The starting design is a 72-residue minibinder that lays its first strand alongside a strand of the target, an ASCH domain-containing protein from a Clostridiales bacterium.

Target sequence: MVHEMKLNDRAMDNISIGVKKFELRLFDEKRAKIKLNDYIIFKSLSESSRTLKVKVLGLLHYNSFEDLFNDVDYNLCGPADSLNAKLERLHNIYPINEELKYGILAIRIEPI

Starting design: MELSEAERALQEHIGTRNPGRSFAYIELQGDTPEELVSSLLEIFGKALSPEEARKIVKSQSSPYIRIRRKKR

In silico complex, binder last:
Amino acid sequence: MVHEMKLNDRAMDNISIGVKKFELRLFDEKRAKIKLNDYIIFKSLSESSRTLKVKVLGLLHYNSFEDLFNDVDYNLCGPADSLNAKLERLHNIYPINEELKYGILAIRIEPI
Amino acid sequence: MELSEAERALQEHIGTRNPGRSFAYIELQGDTPEELVSSLLEIFGKALSPEEARKIVKSQSSPYIRIRRKKR
């Protein structure tokens, strides 16, 4: 199955060069449809014709981003200056009340 | 659904070294044993040595690993 999602250019670059191994989302109804060996097509937020196709190699279901980062190095989810900087950015994107409601999904992706 | 031998071994290692970790479940797929080892270490490298990860992957008959957190 193929899923479509938007992603900023920096994150797409970091996936392409192998430094970003995980994409992070809330575990909402759309994300619940993603299965191992599915594909994701990321579309650039700034340039809609720019795409990146990846294969889903892992699905990590956590109650919170903090719990995820107790296991996974936060830099593998996109480089950041510190753990607190990473969490602050994620909470600006995903309100804490929604994080608690849905939980989070870390998707292990590999460019193809 | 039945737990694989590799899944049980991994849960034991996680529980022994990192009690209180809070995930609902994890699913991993690799095309080769080496890819599965790499993915295991990306997630559990604080709890597993490379040697331990290789033993876990070698002990399974499946190209994927699924781990569910035990309920209290």

Backbone hydrogen bonds join that binder strand to the target's Leu57, Leu59 and His61. Beside it, the binder's second helix rests against the target's Phe22, Leu60, Val72 and Leu76, and salt bridges reach the target's Lys55, Asp71 and Arg108. Every structure and outcome here is a computed prediction, untested by experiment. Each design mutates the running best, initially the starting design, and is compared with it.

## Design 1: position 29

Does Gln29Ala give the binder better affinity for the target? Yes, predicted affinity improves, and this design becomes the running best.

On the binder's first strand, Gln29 touches the target's Leu36, Asn37 and Leu57. Alanine keeps the Leu36 contact and the backbone hydrogen bond to Leu57, while binder Tyr64 now also reaches Leu36. Removing a flexible polar side chain may let these leucines be covered more comfortably.

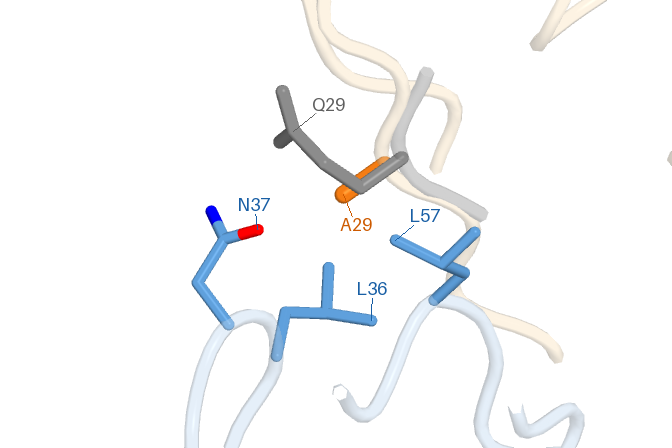
Gln29Ala near Leu36, Asn37 and Leu57, with the old side chain gray, the new one orange and target residues blue. Only one of the repeated predictions is pictured each time, with dashes for its possible hydrogen bonds; the description keeps to bonds found in a majority of the models.

## Design 2: position 26

What is the verdict on Ile26Lys? It is predicted to be severely detrimental, so Ile26 stays.

This strand residue lies against the target's Leu60 and Tyr62. With lysine there, the binder has no reliable placement. The likely cause is the cost of burying a charge against a hydrophobic surface.

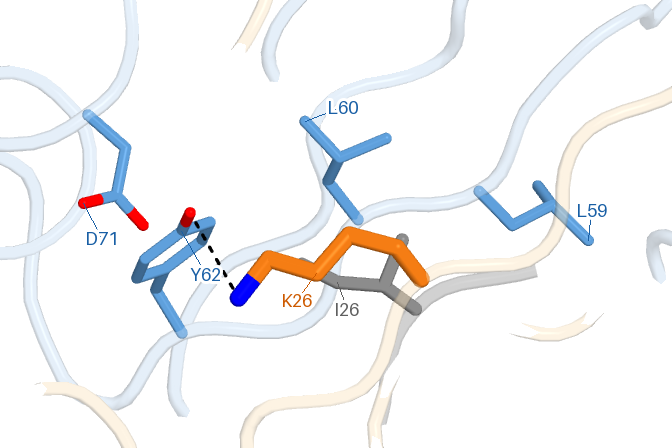
Ile26Lys near the target's Leu60 and Tyr62.

## Design 3: positions 22 and 65

Is Ser22Asn+Ile65Pro worth synthesizing for tighter binding? No, it is expected to bind far worse and is set aside.

In the running best, the binder's loop residue Ser22 hydrogen-bonds to the target's Asn63 and touches Asp67. Ile65, in the binder's second strand, has no lasting target contact. The variant's position is uncertain. Proline lacks a backbone NH and could disrupt the binder's sheet, but asparagine might also disturb the loop.

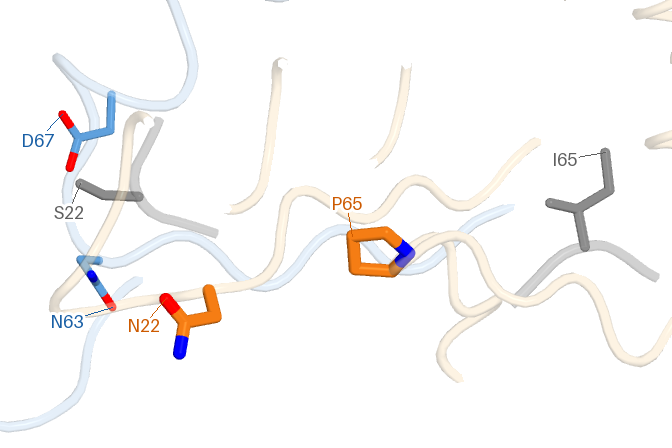
Ser22Asn+Ile65Pro laid onto the earlier pose, with the target's Asn63 and Asp67.

## Design 4: positions 26 and 31

True or false: Ile26Arg+Asp31Glu binds less tightly than the running best? True, and by a wide predicted margin, so neither mutation is kept.

No dependable binding mode emerges. Glutamate preserves the charge that the binder's loop residue Asp31 offers the target's Lys55, whereas arginine brings a new charge toward the target's Leu60 and Tyr62. The lysine result makes Arg26 the likelier culprit, though it is not tested alone.

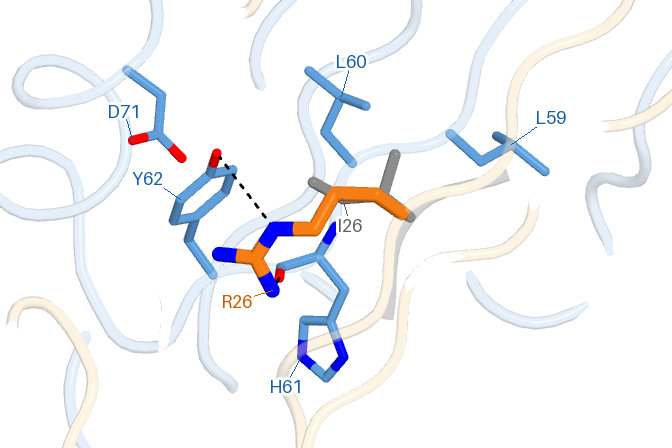
Ile26Arg near the target's Leu60, Tyr62 and Asp71.

## Design 5: positions 35 and 42

Does Glu35Val+Glu42Trp raise affinity? Yes, according to the prediction, and both mutations join the running best.

Both sit in the binder's second helix. Glu35 has no persistent contact, and valine only grazes the target's Leu57. Glu42 touches the target's Phe22 and Leu76 and forms a salt bridge with Arg108. Tryptophan gives up that bridge but lies against all of these residues and Lys21, as suits a broad ring among hydrophobic and long cationic side chains.

Hydrogen bonds also appear from binder Ser22, Ser39 and Lys46 to the target's Asp71, Arg108 and Asn70 backbone, respectively. The gain cannot be assigned to either mutation alone.

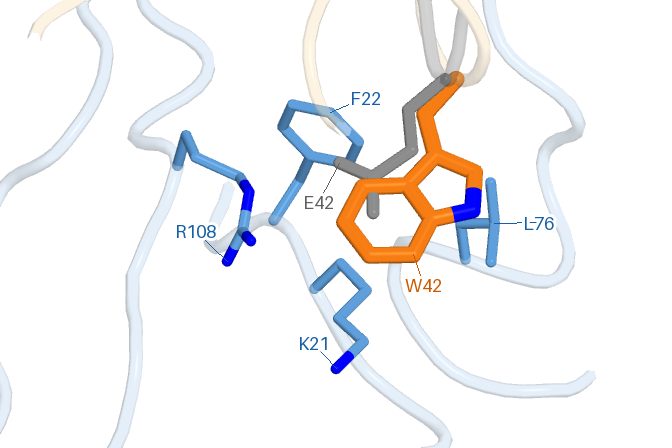
Glu42Trp among the target's Lys21, Phe22, Leu76 and Arg108.

## Design 6: positions 26 and 42

How should we judge Ile26Leu+Trp42Gln? It is neutral in the prediction, and the running best stands.

Leucine still meets the target's Leu60 but loses Tyr62. Glutamine keeps tryptophan's contacts with the target's Lys21, Phe22 and Leu76 and hydrogen-bonds to Arg108. Binder Phe44 gains contact with target Asp71, while binder Lys46 loses its bond to Asn70. An aromatic ring thus seems optional at position 42, although the two mutations could offset each other.

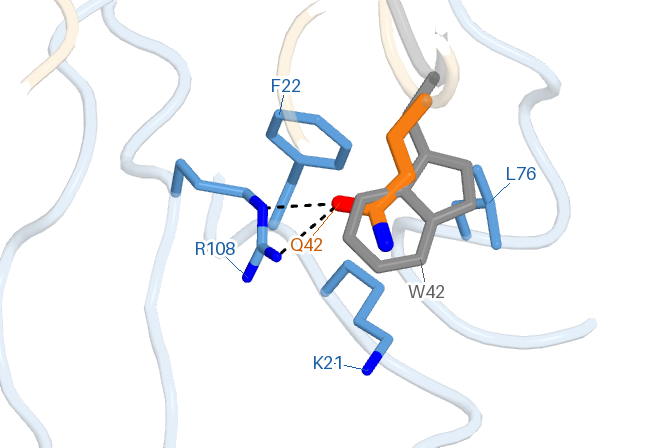
Trp42Gln among the target's Lys21, Phe22, Leu76 and Arg108.

## Design 7: positions 27 and 43

Would Glu27Met+Ile43Arg be worth making? No, predicted binding is much poorer, and the pair is dropped.

The binder's strand residue Glu27 touches the target's Leu36 and pairs with the Leu59 backbone. Its helix residue Ile43 sits against the target's Phe22, Leu60 and Val72. The variant finds no convincing pose. Arginine plausibly clashes with that hydrophobic patch, but methionine may share the blame.

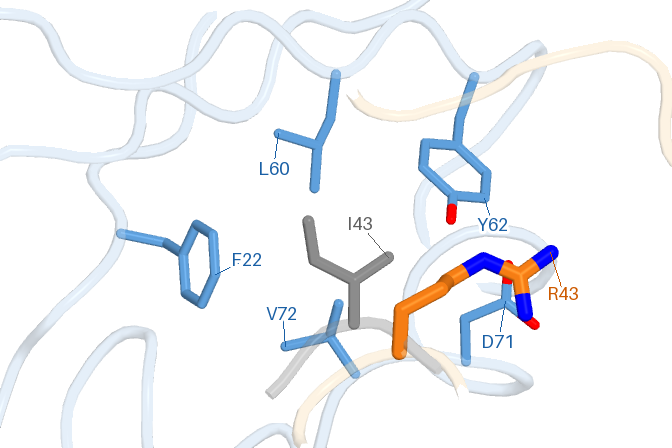
Ile43Arg laid onto the earlier pose, near the target's Phe22, Leu60 and Val72.

## Design 8: position 24

True or false: Ala24Leu loosens binding? False; it is predicted to bind more tightly and becomes the running best.

In the previous running best, this strand position supplies only backbone pairing with the target's His61. Leucine keeps that and adds packing against His61, Tyr62 and Asn63. The extra buried surface probably accounts for the gain, even though binder Ile43 loses touch with target Val72.

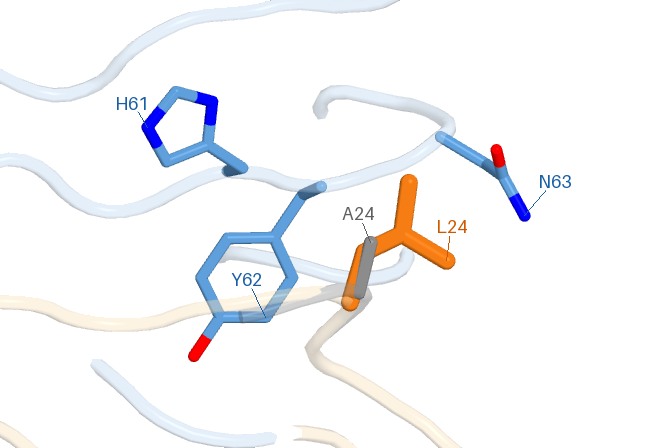
Ala24Leu beside the target's His61, Tyr62 and Asn63.

## Design 9: positions 24 and 28

Does Leu24Arg+Leu28Tyr improve on the running best? No, predicted affinity falls sharply, and both leucines stay.

Binder Leu24 covers the target's His61, Tyr62 and Asn63, while Leu28, further along the strand, just brushes Leu36, Leu57, Gly58 and Leu60. The variant cannot be placed with confidence. A charge at 24 or a bulky ring at 28 could each upset the strand pairing.

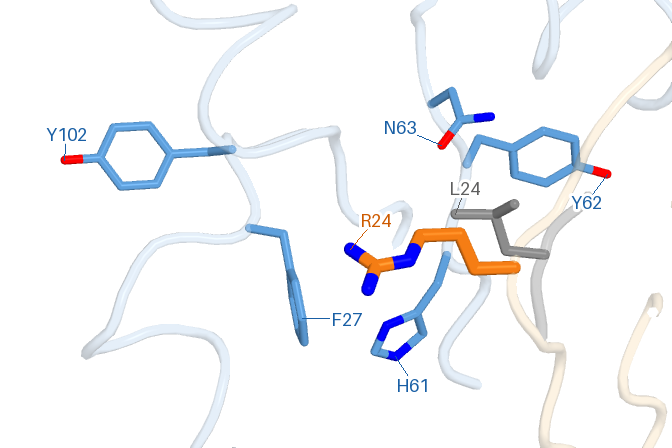
Leu24Arg near the target's His61, Tyr62 and Asn63.

## Design 10: position 43

What is the verdict on Ile43Val? It is computed to be detrimental, so isoleucine remains.

Both side chains touch the target's Phe22 and Leu60, so the contacts alone do not explain the loss. Valine is one carbon smaller and may fill the space less snugly.

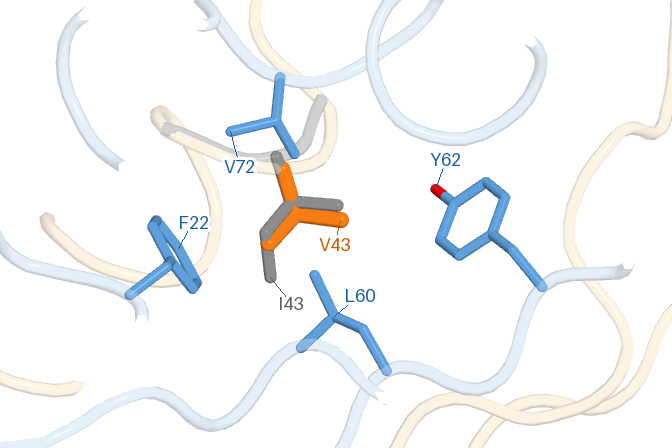
Ile43Val near the target's Phe22, Leu60 and Val72.

## Design 11: positions 22 and 27

Is Ser22Arg+Glu27Ile a good candidate for synthesis? No, it is expected to bind much more weakly and goes no further.

Binder Ser22 by now rests on the target's Tyr62, and arginine touches Asp67 and Asn70 instead. Ile27 keeps glutamate's contacts and adds packing on the target's Leu59. Binder Ile43 regains target Val72, but binder Leu24 loses Tyr62. Reduced coverage of Tyr62 may matter, though the contacts do not clearly account for so large a drop.

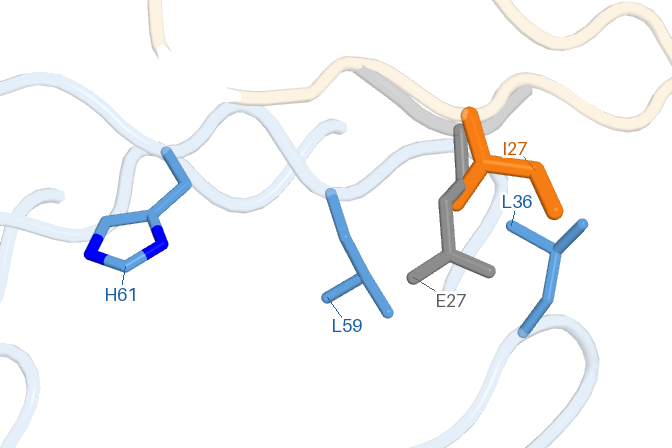
Glu27Ile near the target's Leu36, Leu59 and His61.

## Design 12: positions 39 and 43

True or false: Ser39Ala+Ile43Val weakens binding? True; the predicted loss is large, and the running best is unchanged.

Alanine lacks the hydroxyl that links the binder's helix residue Ser39 to the target's Arg108. Val43 keeps target Leu60 but loses Phe22, and binder Ala29 gains contact with target Leu57. Since Ile43Val alone costs less, the serine's hydrogen bond probably helps, at least when position 43 is shortened.

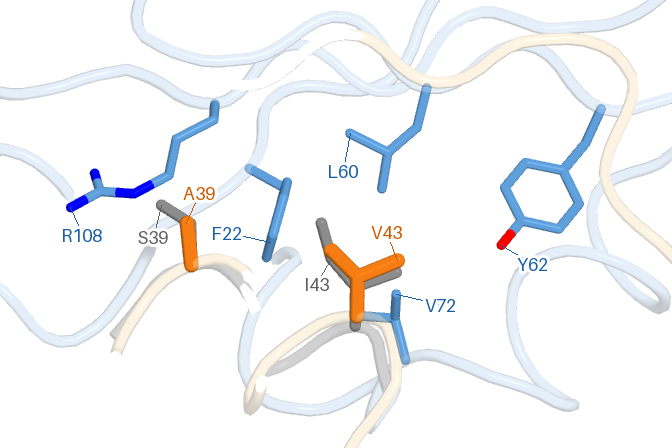
Ser39Ala+Ile43Val near the target's Phe22, Leu60 and Arg108.

## Design 13: position 26

Does Ile26Val bring better affinity? No, predicted affinity is about equal, and the mutation is not adopted.

Valine meets the target's Leu60 just as isoleucine does, and binder Ile43 recovers target Val72. Position 26 appears to care more about hydrophobic character than exact size.

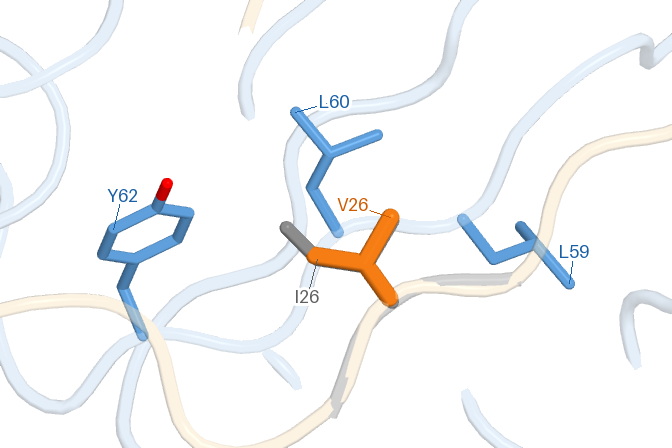
Ile26Val near the target's Leu60 and Tyr62.

## Design 14: positions 25 and 39

How does Tyr25Ser+Ser39Asp fare? The prediction finds it detrimental, so neither mutation is carried forward.

Ser25 preserves the strand's backbone bond to the target's His61 but loses tyrosine's packing against it. Asp39 replaces a hydrogen bond to the target's Arg108 with a salt bridge. Meanwhile, binder Trp42 and Ile43 both lose target Phe22, and Trp42 loses Arg108. The new bridge apparently cannot repay the lost packing, whichever mutation is responsible.

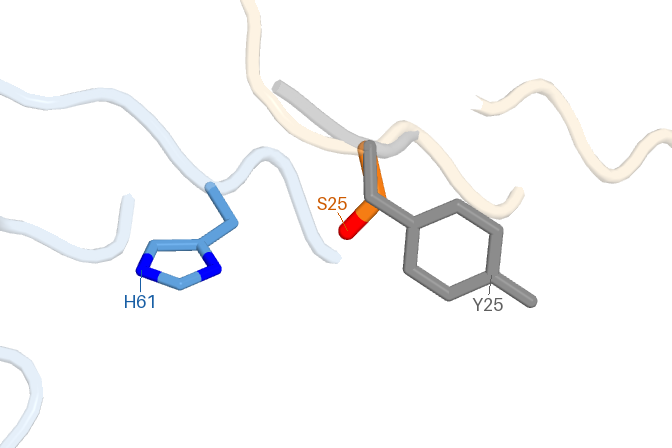
Tyr25Ser beside the target's His61.

## Design 15: position 56

Is Ile56Phe worth synthesizing? Probably not; predicted binding looks unchanged, and Ile56 stays.

This position lies in the binder's third helix, where neither side chain makes sustained contact with the target. The added ring presumably has nothing there to engage.

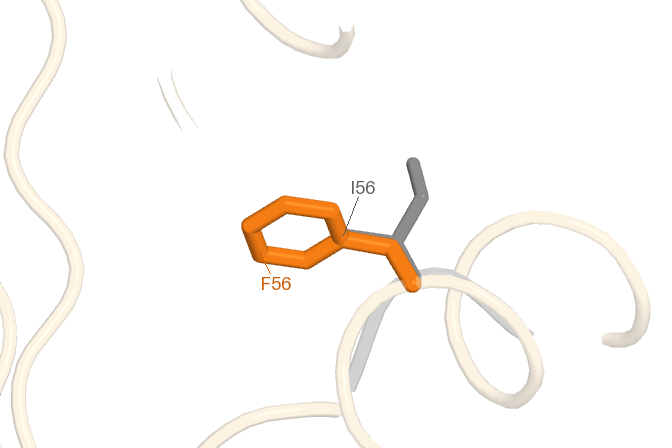
Ile56Phe, with no target residue close enough to be drawn.

## Design 16: position 46

True or false: Lys46Asn binds less tightly than the running best? False; modelled binding is roughly equal, and lysine is retained.

From the binder's second helix, either residue hydrogen-bonds to the backbone of the target's Asn70. A neutral donor seems to serve as well as a charged one.

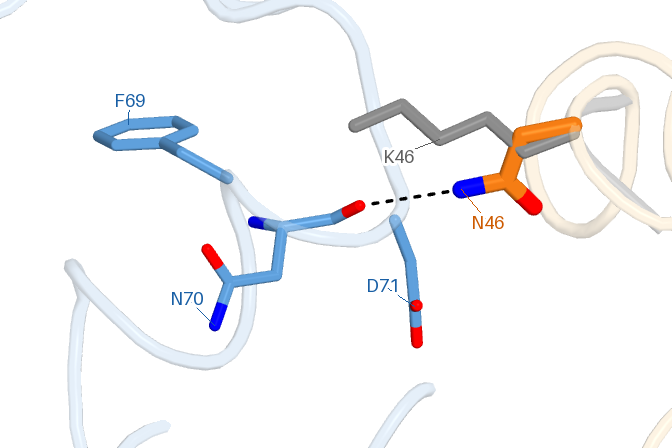
Lys46Asn near the target's Phe69, Asn70 and Asp71.

## Design 17: positions 26 and 28

Does Ile26Val+Leu28Ile increase affinity? No, it is predicted to be about the same, and the running best holds.

Val26 maintains contact with the target's Leu60. Ile28 skims the target's Leu36, Leu57 and Gly58 but no longer Leu60, and binder Arg21 gains a salt bridge to target Asp67. These conservative swaps seem to leave the strand's fit largely intact.

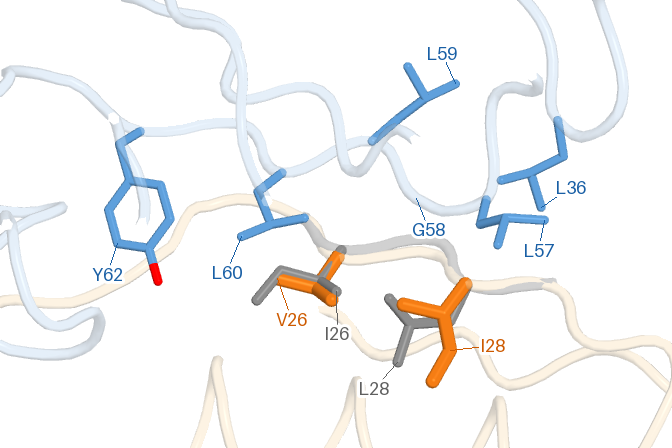
Ile26Val+Leu28Ile along the target's Leu36, Leu57, Gly58 and Leu60.

## What this target wants

The overall best is design 8, carrying Ala24Leu+Gln29Ala+Glu35Val+Glu42Trp. It is predicted to bind far better than the starting design, with a confidently modelled interface.

Final design: MELSEAERALQEHIGTRNPGRSFLYIELAGDTPEVLVSSLLWIFGKALSPEEARKIVKSQSSPYIRIRRKKR

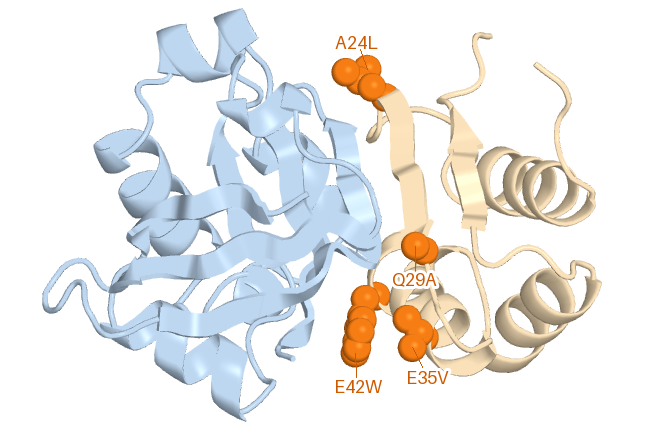
The final complex, with the target pale blue, the binder pale orange and side chains that differ from the start as orange spheres.

The predictions favor a binder strand, positions 24 to 29, paired with the backbone of the target's Leu57, Leu59 and His61. They favor leucine at 24 to cover the target's His61, Tyr62 and Asn63, an aliphatic residue at 26 against Leu60, and small alanine at 29 beside Leu36. Tyr25 is probably worth keeping for its contact with His61.

On the binder's helix, they favor isoleucine over valine at 43, against the target's Phe22 and Leu60. Tryptophan at 42, introduced with Val35, spans the target's Lys21, Phe22, Leu76 and Arg108, though glutamine may also serve. Serine at 39 and a hydrogen-bond donor at 46 suit the polar rim.

Above all, the predictions argue against positive charge at 26. With less certainty, because the mutations come in pairs, they also discourage arginine at 24 or 43, tyrosine at 28, proline in the second strand, and replacing Ser22 or Glu27.